Shaping a nanobody against a RelE/ParE family toxin

The target was a type II toxin-antitoxin system toxin of the RelE/ParE family from Nitrospirota, possibly one domain of it. The site was a helical surface with adjoining loops.

Target sequence: MGWEVWLYQSVRGDSPIEAFLDDLPIKARAKCIAYLEALEEHGFELPRSFIAKLRGNIWELRPEWAGTEYRLFYVAMVGRRFVVLHAITKKSQKVKAKDIELAEARHNEILERWHHETTPPIRPRTE

Starting nanobody, numbered sequentially: DVQLVESGGGLVQPGGSLRLSCAASESISNLKFMAWYRQGPGEQRELVAVINADGVEIYADSVKGRFTISRDNAKNMVYLLMSNLRPEDTAVYYCNRTSSRPWGQGTQVTVSS

Predicted structure:
């Protein structure tokens, strides 16, 4: 059995990652989904062109379509789960510190909410 | 489970082309994705290309723009068209559904002048 991919979910029950994916051009969204499927199957065994470690526990998934690069920031959590914390269209050569900080903040938020929230801090990507 | 047999490898000059084939023993139309891997001398096996059930293709950077993965569900075939081959592409090539399944014999590709 491979990995499961889950998405950060706010206290209001919204997932910013789902909103991001829904706003993409159809083919770019399909590319991101294919990368998430590859992540489910291979985890950390994916080559460096697919994934890279950023800092601390934060990793990035690196989809590309038609010359546009995307980044999905994620963390490994208990139960063979990856949780996608933040997603961007990459506008410059470097991922900005604010985006990594947001991913880190959402990871900490998930940990704080983990034990007893009416709204779960994560949802499956295929819900 | 599905039996997968690789073929089409050989000796080719740098800049040359080859098409690898992966024959499946049964229908592949419902498979989440199919992939090509390779293992060079003294190296770990690495993922080269993926094609999912919807036909979306993903490539490792080392082969992007030179290799094309495709699938023919009617023939239960997956292909890897390799162009502009380099000595670094020398490896045994494998197709598989996942890295956790048994590997076949593979097909040897040797790129040398």
């Amino acid at each position: 059995m491979g990995w499961e991919v889950w998405l950060y979910q706010s206290v209001r029950g919204d997932s910013p990652i789902e909103a991001f994916l829904d706003d993409l051009p159809i083919k770019a969204r399909a590319k991101c989904i294919a990368y998430l499927e590859a992540l489910e199957e291979h985890g950390f065994e994916l080559p460096r062109s697919f994934i890279a470690k950023l800092r601390g526990n934060i990793w990035e998934l690196r989809p590309e379509w038609a010359g546009t690069e995307y980044r999905l920031f994620y963390v490994a959590m208990v139960g063979r789960r990856f949780v996608v914390l933040h997603a961007i269209t990459k506008k410059s050569q470097k991922v900005k510190a604010k985006d990594i900080e947001l991913a880190e903040a959402r990871h900490n938020e998930i940990l704080e909410r983990w034990h007893h929230e009416t709204t779960p801090p994560i949802r499956p990507r295929t819900e | 489970d599905v039996q997968l047999v690789e073929s089409g490898g050989g000796l080719v000059q740098p800049g040359g082309s080859l098409r690898l084939s992966c024959a499946a023993s049964e229908s592949i139309s419902n498979l989440k994705f199919m992939a090509w891997y390779r293992q060079g001398p003294g190296e770990q096996r690495e993922l080269v290309a993926v094609i999912n059930a919807d036909g979306v293709e993903i490539y490792a950077d080392s082969v992007k723009g030179r290799f094309t993965i495709s699938r023919d569900n009617a023939k239960n075939m997956v292909y890897l068209l390799m162009s502009n081959l380099r000595p670094e592409d020398t490896a045994v090539y494998y197709c598989n559904r996942t890295s956790s399944r048994p590997w076949g014999q593979g097909t040897q590709v040797t790129v040398s002048s």

The toxin's helix ran from a largely nonpolar patch around Ala34 to the acidic Glu37, Glu40 and Glu41, followed by His42 and a loop bearing Pro47 and Phe50. Every structure and outcome here was computed, not measured. Edited residues are always the nanobody's, and their contact partners the toxin's.

The first trial made Asn52→Val in CDR2 and Thr98→Ile in CDR3. Asn52 had hydrogen-bonded to Glu37, and Thr98 had rested against Glu41. The pair was predicted to impair binding severely, and no reliable complex emerged. Valine cannot supply that hydrogen bond, and both edits probably set nonpolar groups against carboxylates.

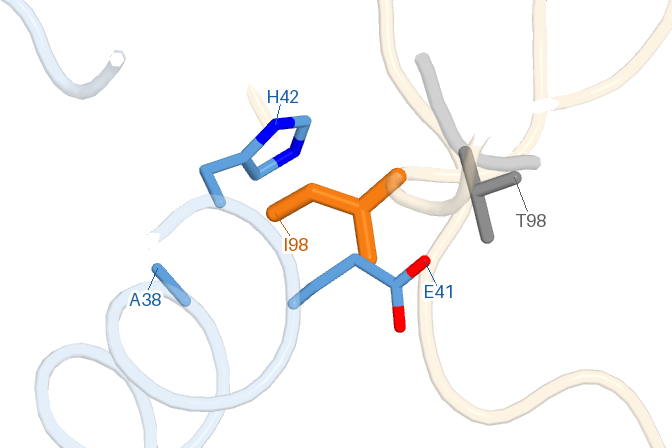
Thr98→Ile overlaid on the earlier pose, with the old side chain gray, the new one orange and the toxin's Ala38, Glu41 and His42 blue. Dashes in these pictures mark polar contacts in a single prediction; the text follows the consensus of the predictions, so the two can differ.

Next came Lys32→Tyr and Phe33→Tyr in CDR1. Lys32 had lain against Glu37 and formed a salt bridge with Glu40, near the like-charged Arg125, while Phe33 contacted His42. The variant scored far below the start, without a dependable pose. Removing a positive charge beside the glutamates may have contributed.

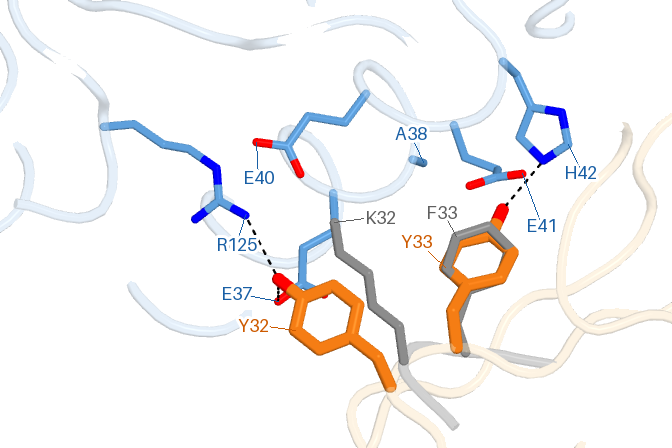
Lys32→Tyr and Phe33→Tyr with the toxin's Glu37, Glu40, Glu41, His42 and Arg125.

Phe33→Pro, at that His42 contact, was tried with Tyr59→Lys in CDR2, where tyrosine had grazed Ser49 and Phe50. Predicted binding hardly changed. Pro33 settled against Glu37, Lys59 brushed Phe50, and the nanobody's Lys32 lost its contacts. Neither aromatic ring, nor that salt bridge, seemed essential.

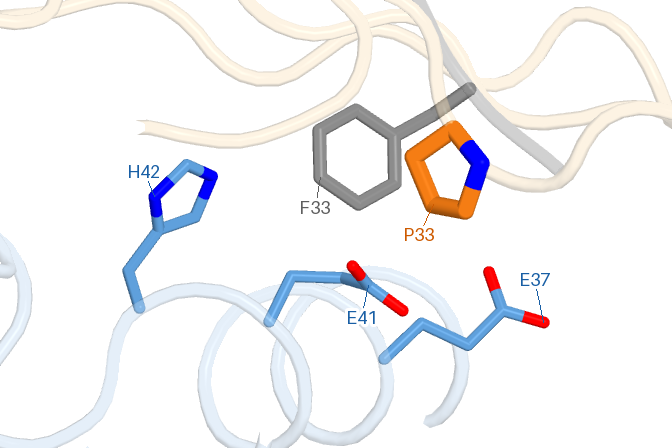
Phe33→Pro with the toxin's Glu37, Glu41 and His42.

The fourth trial combined Val56→Asp and Tyr59→Phe. Val56, in CDR2, had covered Ala30, Lys31 and Ala34, whereas Tyr59 was peripheral. By the model, this design was far less likely to bind, and its placement was uncertain. Burying a carboxylate against alanines seemed the likelier cost.

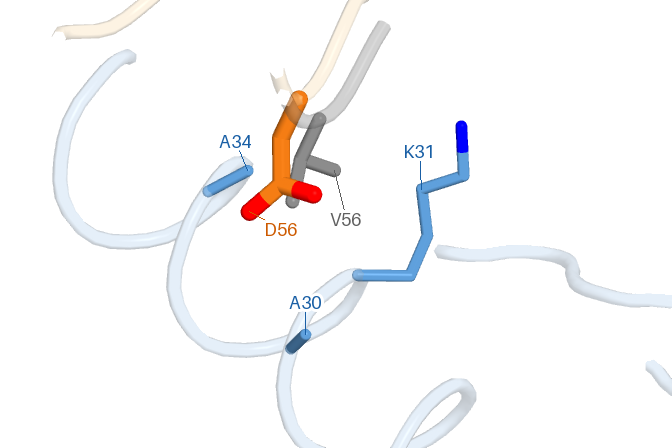
Val56→Asp with the toxin's Ala30, Lys31 and Ala34.

Phe33→Lys and Ile58→Tyr replaced the ring on His42 and a CDR2 side chain nestled against Ala34, Tyr35 and Phe50. A much weaker binder was expected, with no convincing pose. Tyrosine may have been too large for its niche, though the lysine could also have been responsible.

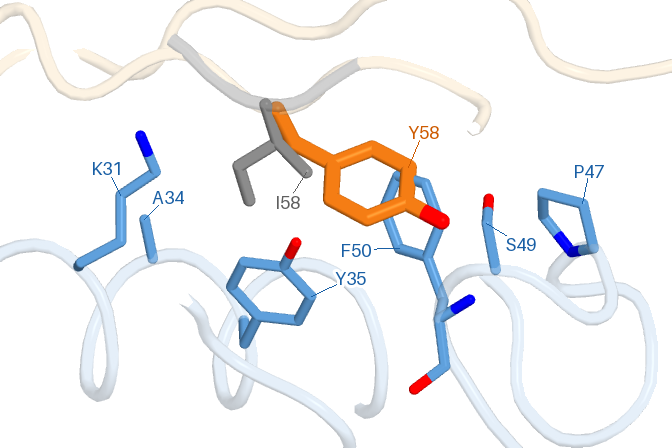
Ile58→Tyr overlaid on the earlier pose, with the toxin's Ala34, Tyr35 and Phe50.

Ile58→Leu revisited that niche, alongside Ser99→Arg in CDR3, where serine had only skimmed His42 and Glu45. The pair was predicted to improve binding and became the current lead. Leu58 kept isoleucine's partners and added Lys31. Arg99 lay against His42, formed a salt bridge with Glu45 and hydrogen-bonded through its backbone to Glu41. Better nonpolar fit or charge pairing could each have helped.

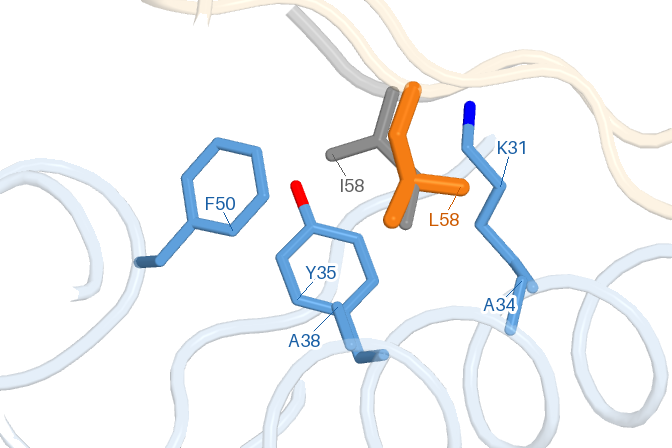
Ile58→Leu with the toxin's Lys31, Ala34, Tyr35 and Phe50.

The seventh trial made Lys32→Arg and Phe33→Val. Lys32 was paired with Glu40, and Phe33 by then leaned on Glu41. This design scored above the current lead and replaced it. Val33 touched both Glu37 and Glu41, perhaps fitting the helix more closely. Yet Arg32 showed only its proximity to Arg125, and the nanobody's Thr98 and Arg99 lost contacts, so the gain was not readily explained.

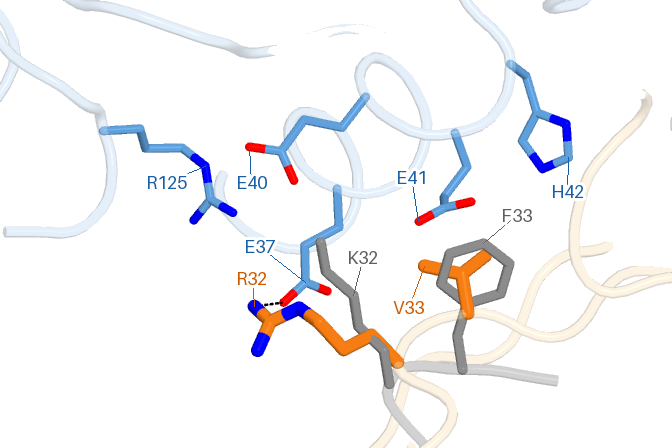
Lys32→Arg and Phe33→Val with the toxin's Glu37, Glu40, Glu41 and Arg125.

Tyr59→Trp enlarged the residue skirting Ser49 and Phe50, while Ser100→Met replaced a CDR3 serine hydrogen-bonded to the backbone of Met1. The variant was predicted to bind worse. Both new side chains made only glancing contacts, and the nanobody's Leu47 left His42. The extra bulk apparently did not repay the lost hydrogen bond.

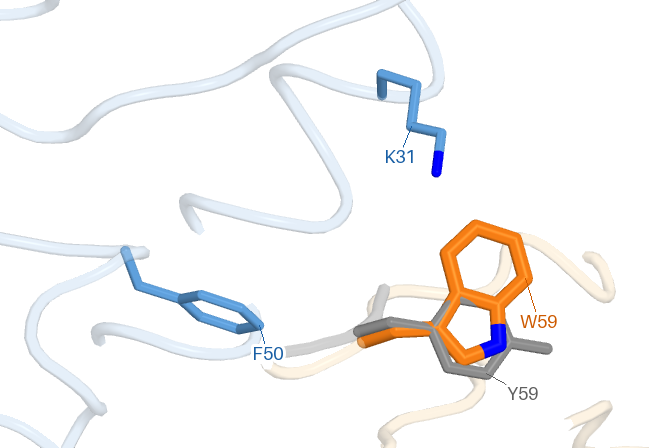
Tyr59→Trp with the toxin's Lys31 and Phe50.

Thr98→Asn and Arg99→Ala followed. Thr98 now scarcely reached Glu41 and His42, and Arg99 retained its salt bridge with Glu45. The result was expected to be a stronger binder, and both edits entered the current lead. Asn98 met Glu41, while Ala99 lay against His42 and Glu45 and made a backbone-to-backbone hydrogen bond with Glu41. A closer approach by the loop may have outweighed the lost charge pair.

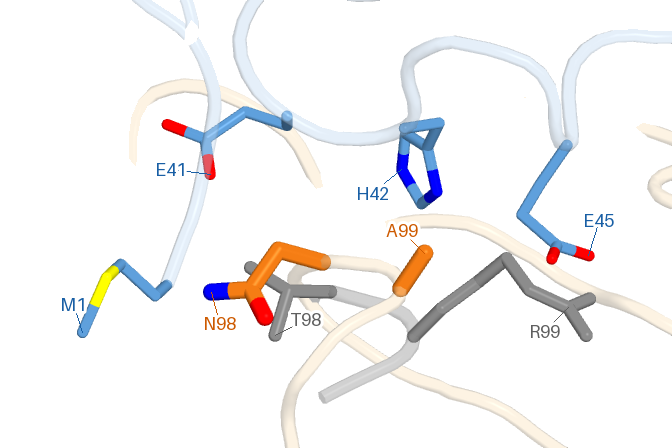
Thr98→Asn and Arg99→Ala with the toxin's Glu41, His42 and Glu45.

Asn30→Gly and Met34→Leu altered two CDR1 residues lacking steady contact with the toxin. The design scored level with the current lead and was not kept. Neither replacement engaged the target, which probably explained the indifference.

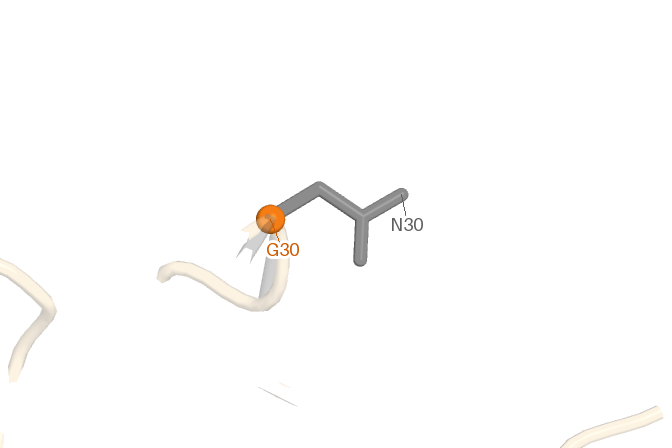
Asn30→Gly, with no toxin residue near enough to draw.

The eleventh trial paired Asn52→Lys, at the hydrogen bond to Glu37, with Asn96→Tyr, at a faint CDR3 contact with His42. Binding was predicted to be greatly impaired, and the model found no trustworthy pose. Lysine offered a complementary charge, but either larger side chain may have crowded the interface.

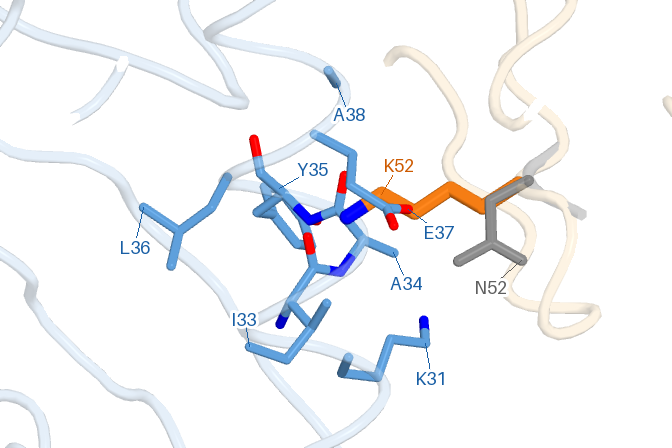
Asn52→Lys overlaid on the earlier pose, with the toxin's Ala34, Glu37 and Ala38.

Ser29→Ala was then tried with Met34→Leu, again at CDR1 positions without a steady partner. Predicted binding stayed about the same. Both remained out of contact, and losing the backbone hydrogen bond from the nanobody's Glu57 to the toxin's Lys31 had little apparent cost.

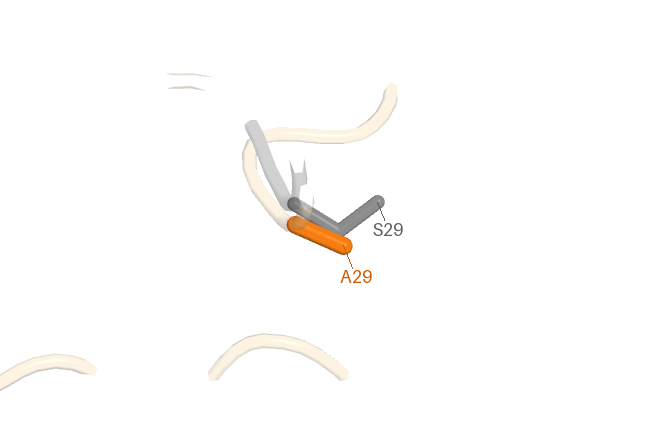
Ser29→Ala, with no toxin residue in drawing range.

Val56→Tyr and Ala99→Val enlarged the residue on Lys31 and Ala34 and the one beside Glu41, His42 and Glu45. The variant scored far below the current lead. Tyr56 touched Ala30 and Lys31 but left Ala34, and Val99 kept only Glu45. The nanobody's Arg32 traded Glu41 for Glu37, and its Lys64 lost a salt bridge with the toxin's Glu64, suggesting that added bulk had shifted the fit.

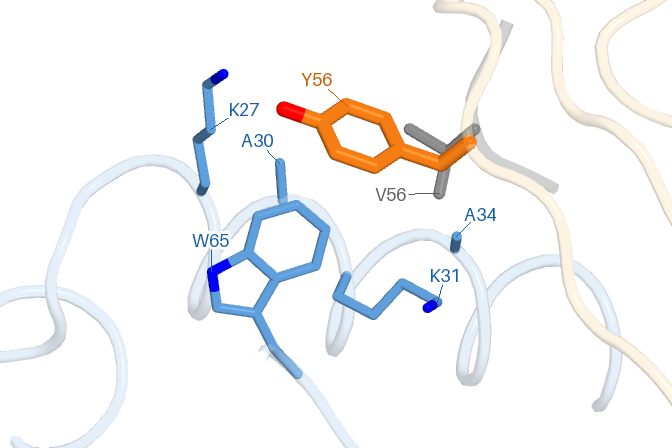
Val56→Tyr with the toxin's Ala30, Lys31 and Ala34.

Tyr59→Ile, at the rim by Ser49 and Phe50, accompanied Ala99→Thr, at the backbone bond to Glu41. By the model, binding was about as likely as before. Ile59 brushed Phe50, and Thr99 kept only Glu45. Since threonine resembles valine in shape, this pointed to Tyr56 as the previous trial's main liability.

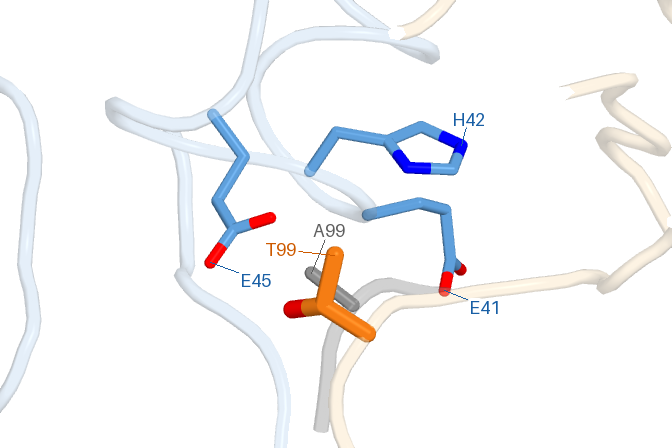
Ala99→Thr with the toxin's Glu41, His42 and Glu45.

Val56→Asp returned with Asn98→His, changing the residues on Lys31 and Ala34 and on Glu41, respectively. The design was predicted to bind far worse. His98 still met Glu41, but Asp56 barely reached its patch, and the nanobody's Arg32 exchanged Glu40 and Glu41 for Glu37. The nearby lysine apparently could not compensate for lost nonpolar packing.

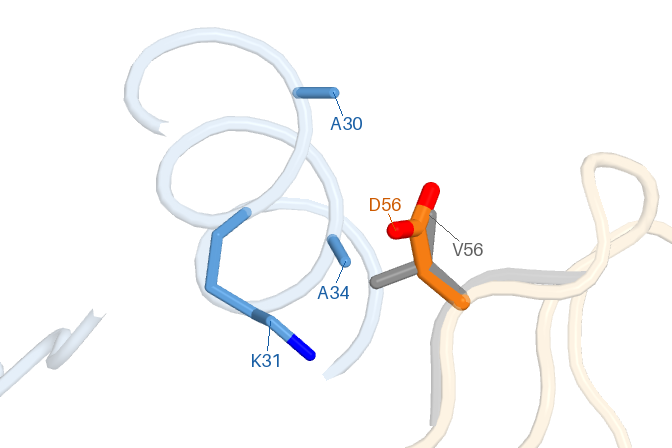
Val56→Asp beside the toxin's Ala30, Lys31 and Ala34.

Val33→Arg replaced the valine on Glu37 and Glu41, and Arg97→Asn a CDR3 residue just touching Glu41 and His42. The model made this variant much less likely to bind. Arg33 formed a salt bridge with Glu41, and Asn97 grazed it. However, the nanobody's Arg32 moved from Glu40 and Glu41 to Glu37, and its Asn98 lost Glu41. The new arginine may have displaced existing interactions.

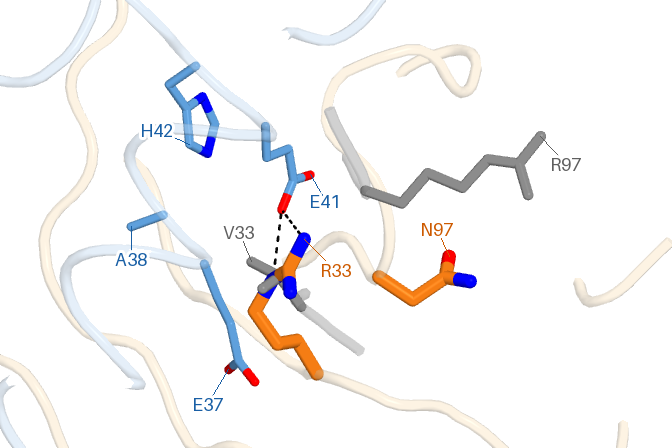
Val33→Arg and Arg97→Asn with the toxin's Glu37, Glu41 and His42.

Ala99→Ile and Ser100→Asn changed the residues against Glu41, His42 and Glu45 and against Met1. The pair scored on a par with the current lead, which stayed. Ile99 touched only Glu45, while Asn100 preserved the hydrogen bond to the Met1 backbone, suggesting that another small polar residue could serve there.

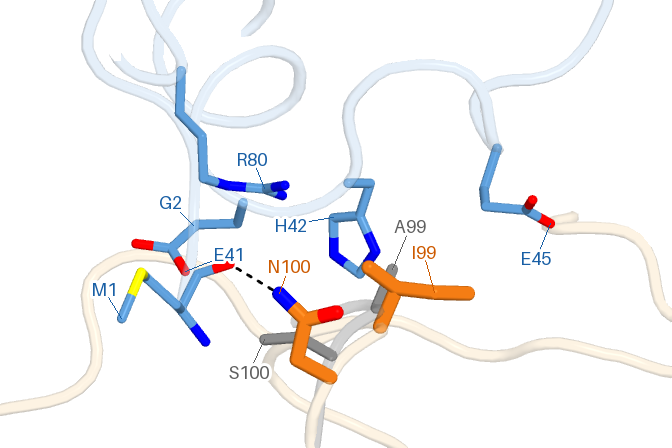
Ala99→Ile and Ser100→Asn with the toxin's Met1, Glu41, His42 and Glu45.

The best design came from the ninth trial and carried Lys32→Arg, Phe33→Val, Ile58→Leu, Thr98→Asn and Ser99→Ala. It was predicted to bind far better than the start, with a confidently modelled interface.

Final nanobody: DVQLVESGGGLVQPGGSLRLSCAASESISNLRVMAWYRQGPGEQRELVAVINADGVELYADSVKGRFTISRDNAKNMVYLLMSNLRPEDTAVYYCNRNASRPWGQGTQVTVSS

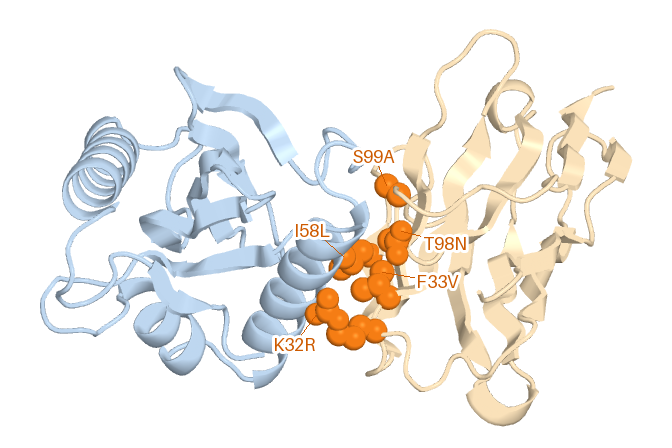
The final complex, with the toxin pale blue, the nanobody pale orange and side chains differing from the start as orange spheres.

Since edits came in pairs, individual preferences remained inferences. The predictions favored compact aliphatic residues at nanobody positions 56 and 58, over the toxin's Ala34 patch, and Asn52 hydrogen-bonded to Glu37. Along the acidic stretch they favored Arg32, which ultimately bridged Glu40 and Glu41, a small nonpolar residue at 33, and Asn98. Position 99 accepted several side chains, with alanine allowing the backbone bond to Glu41, while 100 suited a small hydrogen-bonding one.

The nanobody's framework, never edited, completed the interface: Tyr37 and Leu47 on the toxin's His42, Leu47 and Ala60 on Pro47, Asp61 on Ser49, and Lys64 on Glu64. Nanobody positions 29, 30, 34 and 59 looked fairly permissive. The predictions argued against aspartate at 56, tyrosine at 56 or 58, replacing Asn52, and long basic side chains at 33, however inviting the toxin's glutamates appeared.